# Redesigning a nanobody against a cupin domain-containing protein

The target is a cupin domain-containing protein from Actinomycetota: MANNVTKVHLLDDIKDLAEPAGFGDQLETRFARAALNSKEGALGFQRIKPGQRQPFGHKQKEQEEIHVVIAGSGRVKVDHDFVDLVQYDAIRISPDVVRQFEAGPDGMDLIIFGSPAGDPTKVGGGDSITYKKFWDA

The starting binder is a nanobody, numbered sequentially along its chain: EVQLQASGGGLVQPGGSLRLSCAASGITFSDYALSWYRQAPGKQREVVATIFDMGYTFYQDSVEGRFTISRDMAKNTVYLQMNSLKPEDTAVYFCNAISNLGSGVEYWGQGTQVTVSS

The predicted pose of the binder on its target:
Amino acid sequence: MANNVTKVHLLDDIKDLAEPAGFGDQLETRFARAALNSKEGALGFQRIKPGQRQPFGHKQKEQEEIHVVIAGSGRVKVDHDFVDLVQYDAIRISPDVVRQFEAGPDGMDLIIFGSPAGDPTKVGGGDSITYKKFWDA
Amino acid sequence: EVQLQASGGGLVQPGGSLRLSCAASGITFSDYALSWYRQAPGKQREVVATIFDMGYTFYQDSVEGRFTISRDMAKNTVYLQMNSLKPEDTAVYFCNAISNLGSGVEYWGQGTQVTVSS
């Protein structure tokens, strides 16, 4: 009875979409929700290159996000505060908090879980709101 | 056979609005990152807006606050709402879909011309 189990390899089976979107110098980003056929949440992988920062801050309209550092270290700016992160730290960030991650000198790999984001079949923009000048504000 | 059909371009005065549409056949957009690109004469093609799986969006600096990417999965269509148009937005606009899977199979629509002039 193995009809409702889906396995993917995040690096081999999921496309890095940062390069086509213009962020390849800073990071890799891979979204596994569709490949996993996930119904009740979403999973992503992000590798922030050594010393690099996500290109923008963002918040979610509805989704809670949990980030787990699975390799390396770094920090996250959350609203006006900075939180240092090391391997196996987990941080839950509510939808209304603006966040932006920066890797330490050895890079930082993150698993990102997102709660359900409403009905994806409805017309609309994404759940994310981005802030390109957040870090220095 | 995969086809992306972009439409909605035209001639508009500065400050005006247009809505571009890109409907797909042969694929289901839910498994793809969706983008609008533009290419002005003599310029390289550049990404304007992207909507990722999980609903993340990104916009080029020059259009942020004026352009909105959205999608309707029931109609298998991605949109670009372009408000407060400027002459520098004049370009051929292309829709693009990149699979979230594997090597990232990529599809391009034919362009639709947007011209902003007084």

All structures and outcomes here are computed predictions, and none has been checked by experiment.

1. Does G104S, replacing a binder CDR3 glycine that grazes target K15, impair binding? Yes, predicted binding is impaired, so the starting design remains the running best. The candidate has no reliable bound structure, but the loop may need glycine's small size or backbone freedom.

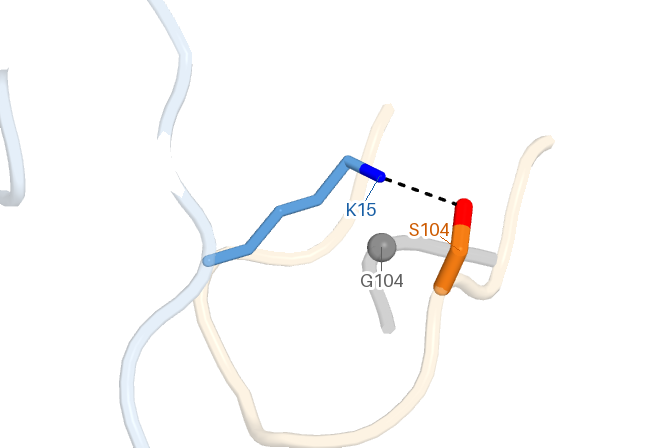
G104S beside target K15, with the old side chain in gray, the new in orange and the target's residues in blue. Each close-up shows one of several predicted models, with close polar atoms joined by dashes; only those that persist from model to model count as bonds in the text.

2. Binder Y56 lies against target F31, H58, Q60, E65 and S128 and hydrogen-bonds to E65. Binder T57 bonds to the target's S128 backbone, and binder I98 rests on target L17 and P20. Does Y56L+T57H+I98D make the binder stick better? No, it makes predicted binding worse. The new contacts are uncertain. A charge beside nonpolar target residues could be costly, but any of the replacements may be responsible.

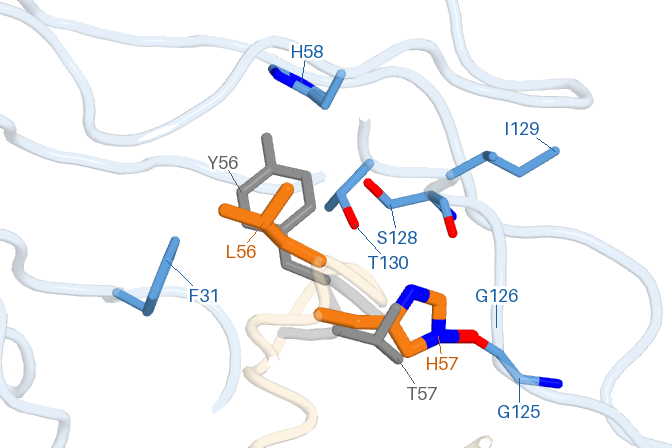
Y56L+T57H near target F31, H58 and S128.

3. What would you expect from I98H alone, at that same contact with target L17 and P20? Expect weaker binding, likely. Histidine cannot be placed with confidence, but its flat, polar ring probably suits this nonpolar patch less well than isoleucine does.

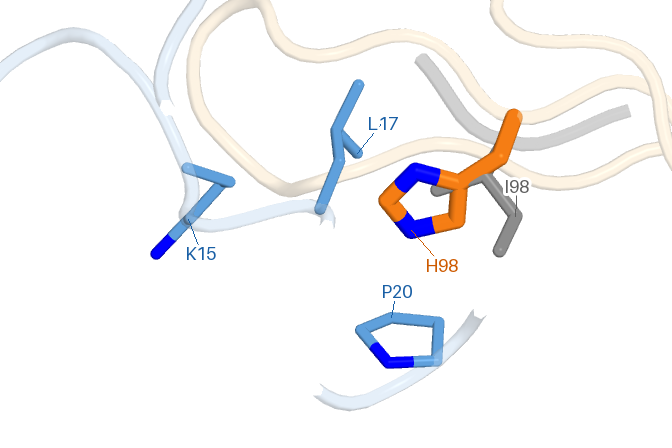
I98H near target K15, L17 and P20.

4. Binder N100 makes a backbone-to-backbone hydrogen bond with target K15. Should Y56F+I98L+N100K, which also alters the binder's Y56 and I98 contacts described above, leave binding intact or change it? It is predicted to change it for the worse. No dependable complex emerges to show which replacement is at fault.

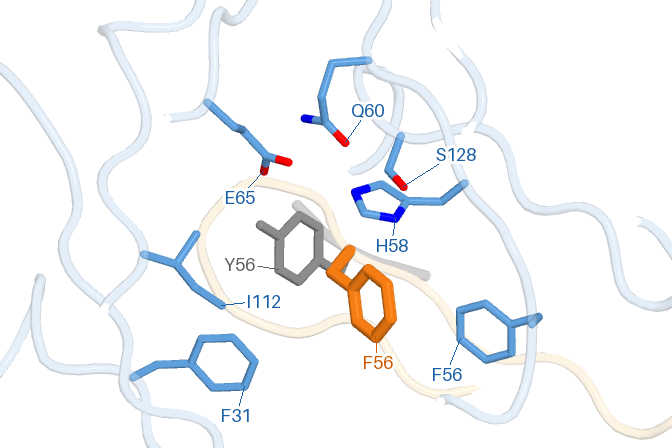
Y56F near target F31, H58, Q60 and E65.

5. Does Y56F alone, removing the hydroxyl that bonds to target E65, impair binding? No, it improves predicted binding and becomes the running best. The ring still meets target F31, H58 and S128. Perhaps the hydrogen bond does not repay the cost of taking the hydroxyl out of water. The previous candidate's loss therefore points to I98L, N100K or both.

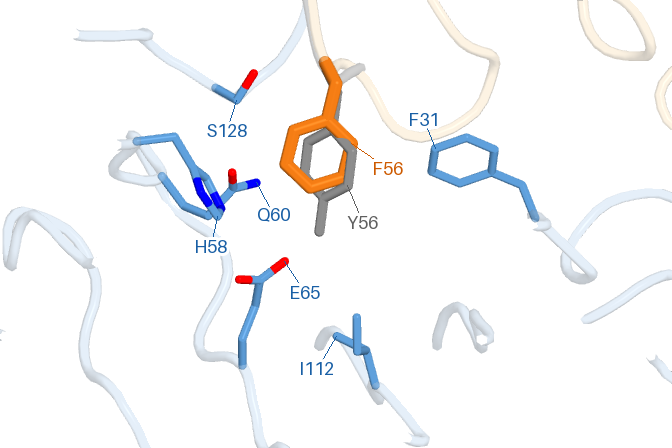
Y56F among target F31, H58, E65 and S128.

6. Binder F52 contacts target L17, A21, F23 and F31, binder I98 contacts target L17 and P20, and binder G102 shares a backbone hydrogen bond with target D13. Does F52L+I98E+G102A make the binder hold more tightly? No, predicted binding is far worse. There is no trustworthy pose, though I98E is a plausible suspect because it brings a charge to a nonpolar patch.

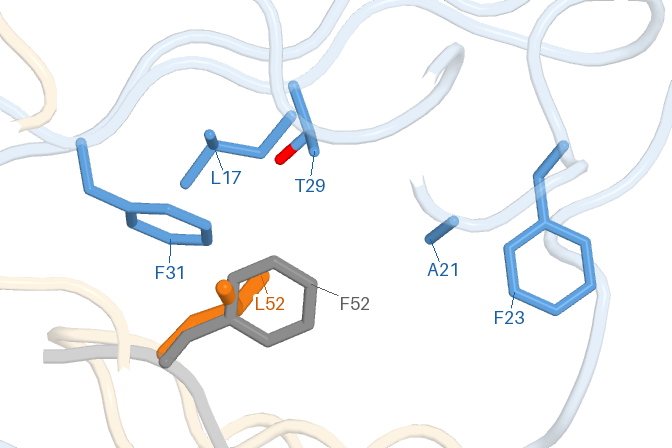
F52L near target L17, A21, F23 and F31.

7. What would you expect from T50S+F52P+N100S, given that binder T50 brushes target A21, binder F52 covers the nonpolar cluster around target F31, and binder N100 bonds to target K15? Expect much weaker binding. The binder cannot be positioned reliably. Proline removes an aromatic ring and may distort CDR2, but its effect is not isolated.

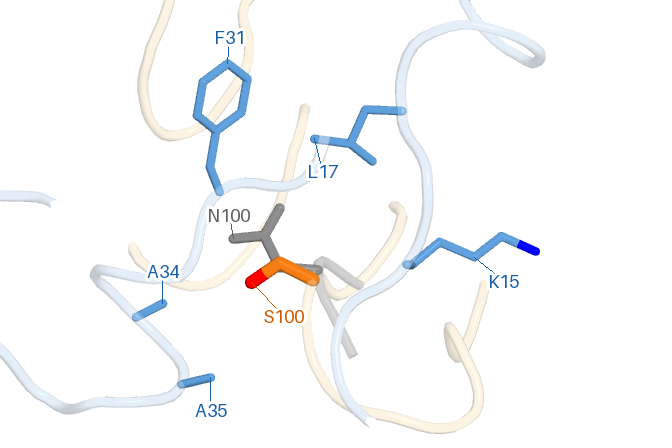
N100S near target K15, L17 and F31.

8. Binder D53 forms a salt bridge with target R33, binder F56 meets target F31, H58 and S128, and binder F58 touches the target's A21, F23 and F56. Should D53Y+F56Y+F58M preserve binding or change it? Predicted binding changes greatly for the worse. No convincing pose is found. Losing the charge pair and undoing Y56F could both contribute.

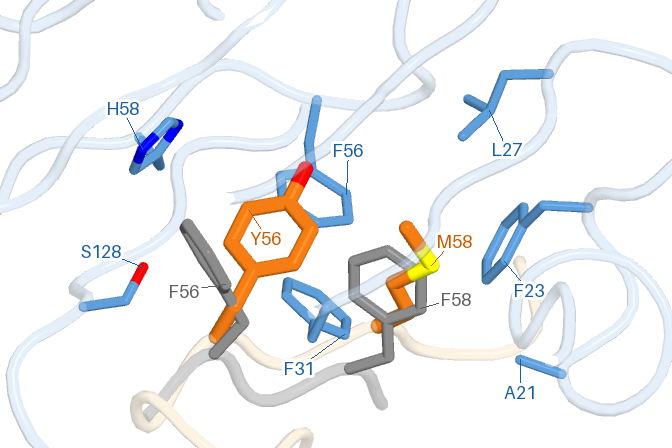
F56Y+F58M near target F23, F31, F56 and H58.

9. Binder D31 and L101 lean on target A34 and A35, respectively, while binder F56 sits by target F31 and H58. Does D31P+F56W+L101Y impair binding? Yes, predicted binding is severely impaired. With the pose unresolved, an oversized tryptophan or a proline-strained CDR1 is only a possible explanation.

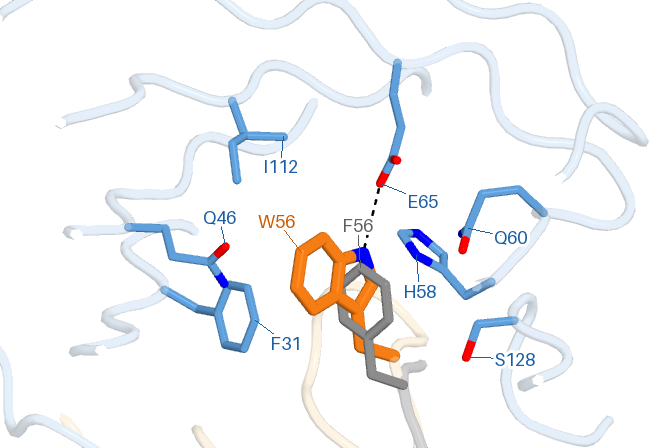
F56W among target F31, H58, Q60 and E65.

10. Binder N100 holds target K15 through its backbone. Does N100Y make the binder stick better? Yes, it improves predicted binding and joins Y56F in the running best. Tyrosine keeps the backbone bond and reaches target L17 and F31, while binder I98 gains contact with target K15. The added nonpolar packing probably outweighs the contacts that binder D31, A33 and M54 lose with target A34, L17 and F31, respectively.

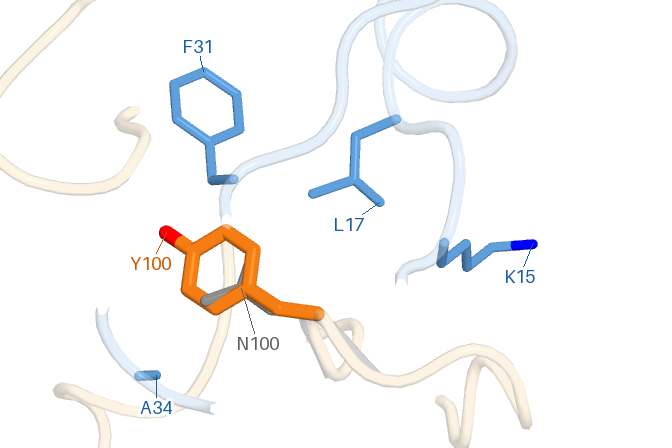
N100Y near target K15, L17, F31 and A34.

11. Binder F52 covers target L17, A21, F23 and F31, binder T57 now only skims target F56, S128 and T130, and binder G102 bonds to the target's D13 backbone. What would you expect from F52L+T57V+G102A? Expect stronger binding, probably, and all three enter the running best. Binder L52 retains only target F31, while binder V57 meets target G126 and bonds through its backbone to target S128. Binder A102 keeps its bond and nestles against target D13 and I14. Elsewhere, binder D31 and M54 regain their lost contacts, and M54 adds a backbone bond to target Q60. Small gains in fit may add up, though no single replacement can be credited. Since F52L and G102A are tolerated here, I98E looks more suspect in candidate 6.

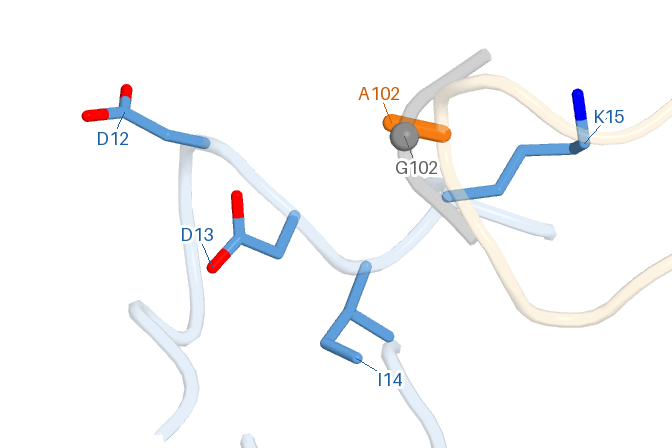
G102A near target D12, D13, I14 and K15.

12. Should Y100P, replacing the binder ring that rests on target L17 and F31, leave binding intact or change it? It changes predicted binding for the worse. The backbone bond to target K15 survives, but the ring's contacts disappear, which likely explains the decline. Binder A102 also loses target I14, and binder M54 loses a backbone bond to target Q63.

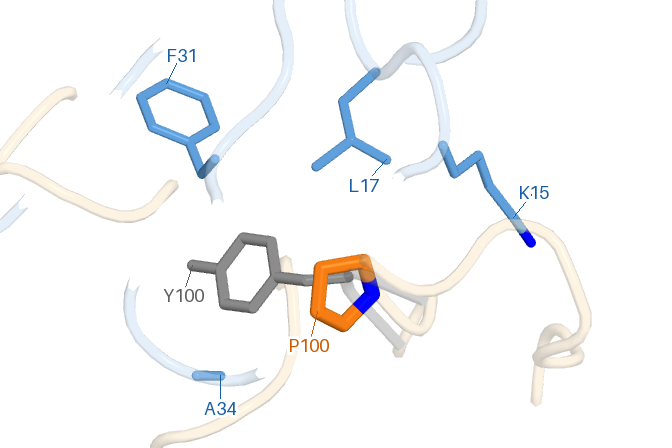
Y100P near target K15, L17 and F31.

13. Binder S30 bonds through its backbone to target R33, binder D31 touches target A34, and binder D53 lies against target F31 while pairing with the charge of R33. Does S30T+D31E+D53L impair binding? Yes, predicted binding falls sharply. Binder T30 and E31 merely graze target A34, and binder L53 touches target R33 without a salt bridge. Binder M54 also loses its bonds to target Q60 and Q63. A loosened hold on target R33 is a likely cause, although the replacements are not separated.

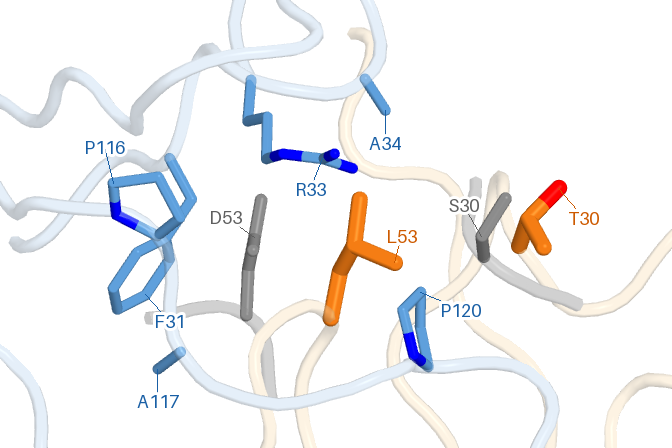
S30T+D53L near target F31, R33 and A34.

14. Does F58L, replacing a binder ring that contacts target F56, make the binder stick better? No, predicted binding stays roughly where it is, and the running best is unchanged. Leucine reaches both F23 and F56 of the target, suggesting that a nonpolar side chain can serve here without being aromatic.

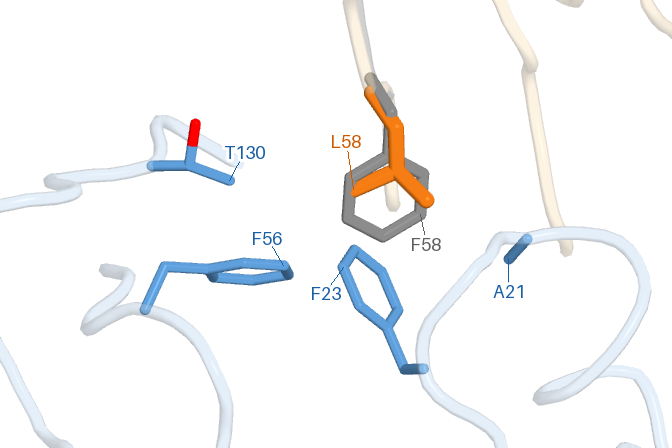
F58L near target A21, F23, F56 and T130.

15. What would you expect if Y100K replaced the binder tyrosine lying on target L17 and F31? Expect weaker binding, likely. Lysine keeps the backbone bond to target K15 but loses the ring's packing and puts a positive charge near target R33. Binder S30 also loses its bond to that arginine. Repulsion probably compounds the lost packing, and may have affected candidate 4 too.

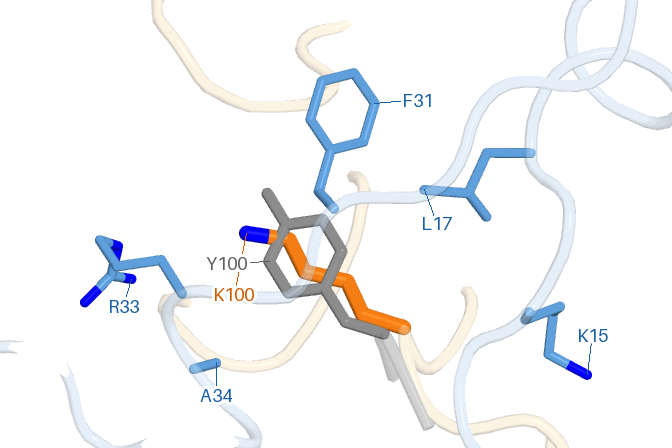
Y100K near target K15, L17, F31 and R33.

16. Binder F58 touches target F56, binder L101 touches target A35, and binder V105 has no steady partner on the target. Should F58L+L101F+V105P leave binding intact or change it? It changes predicted binding for the better, and all three are kept. Binder L58 meets target F23 and F56, binder F101 spans target A34 and A35, and binder P105 brushes target K15, while binder D31 loses target A34. Because F58L alone is about neutral, the gain may come from the broader ring at 101, a stiffer CDR3 or both.

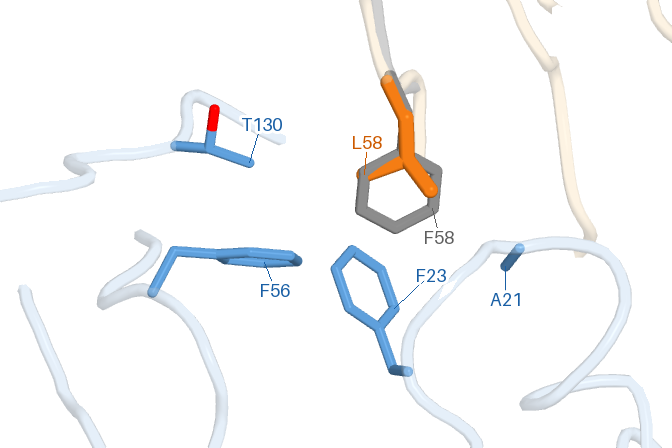
F58L beside target A21, F23 and F56.

The best design overall carries F52L+Y56F+T57V+F58L+N100Y+L101F+G102A+V105P. Its interface is modelled with confidence, and it is predicted to bind far better than the starting design.

Its sequence is: EVQLQASGGGLVQPGGSLRLSCAASGITFSDYALSWYRQAPGKQREVVATILDMGFVLYQDSVEGRFTISRDMAKNTVYLQMNSLKPEDTAVYFCNAISYFASGPEYWGQGTQVTVSS

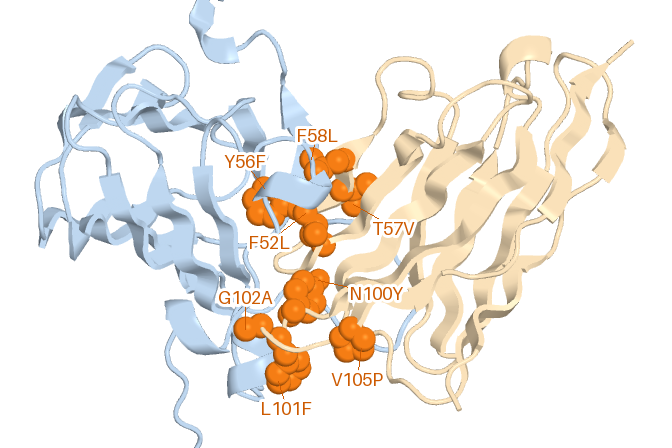
The final complex, with the target in pale blue, the binder in pale orange and the side chains that differ from the start as orange spheres.

The predictions favor a binder that covers the target's nonpolar surface around L17 and F31. In the binder, that means phenylalanine at 56, tyrosine at 100 and isoleucine at 98, with nonpolar side chains at 52 and 58, where leucine can serve. Binder V57, F101, A102 and P105 are favored too, though only as parts of combinations.

The predictions also favor keeping the binder's acidic D53 opposite target R33. Backbone bonds tie CDR3 to target D13 and K15, and CDR2 to target D127 and S128. Binder M54 packs extensively, and binder D61 and E64 pair with target K132, but those positions are untested. The binder replacements to avoid are serine at 104, polar or charged residues at 98, and lysine or proline at 100. On the weaker evidence of combinations, the predictions also disfavor proline at 52, tryptophan at 56 and loss of the charge at 53.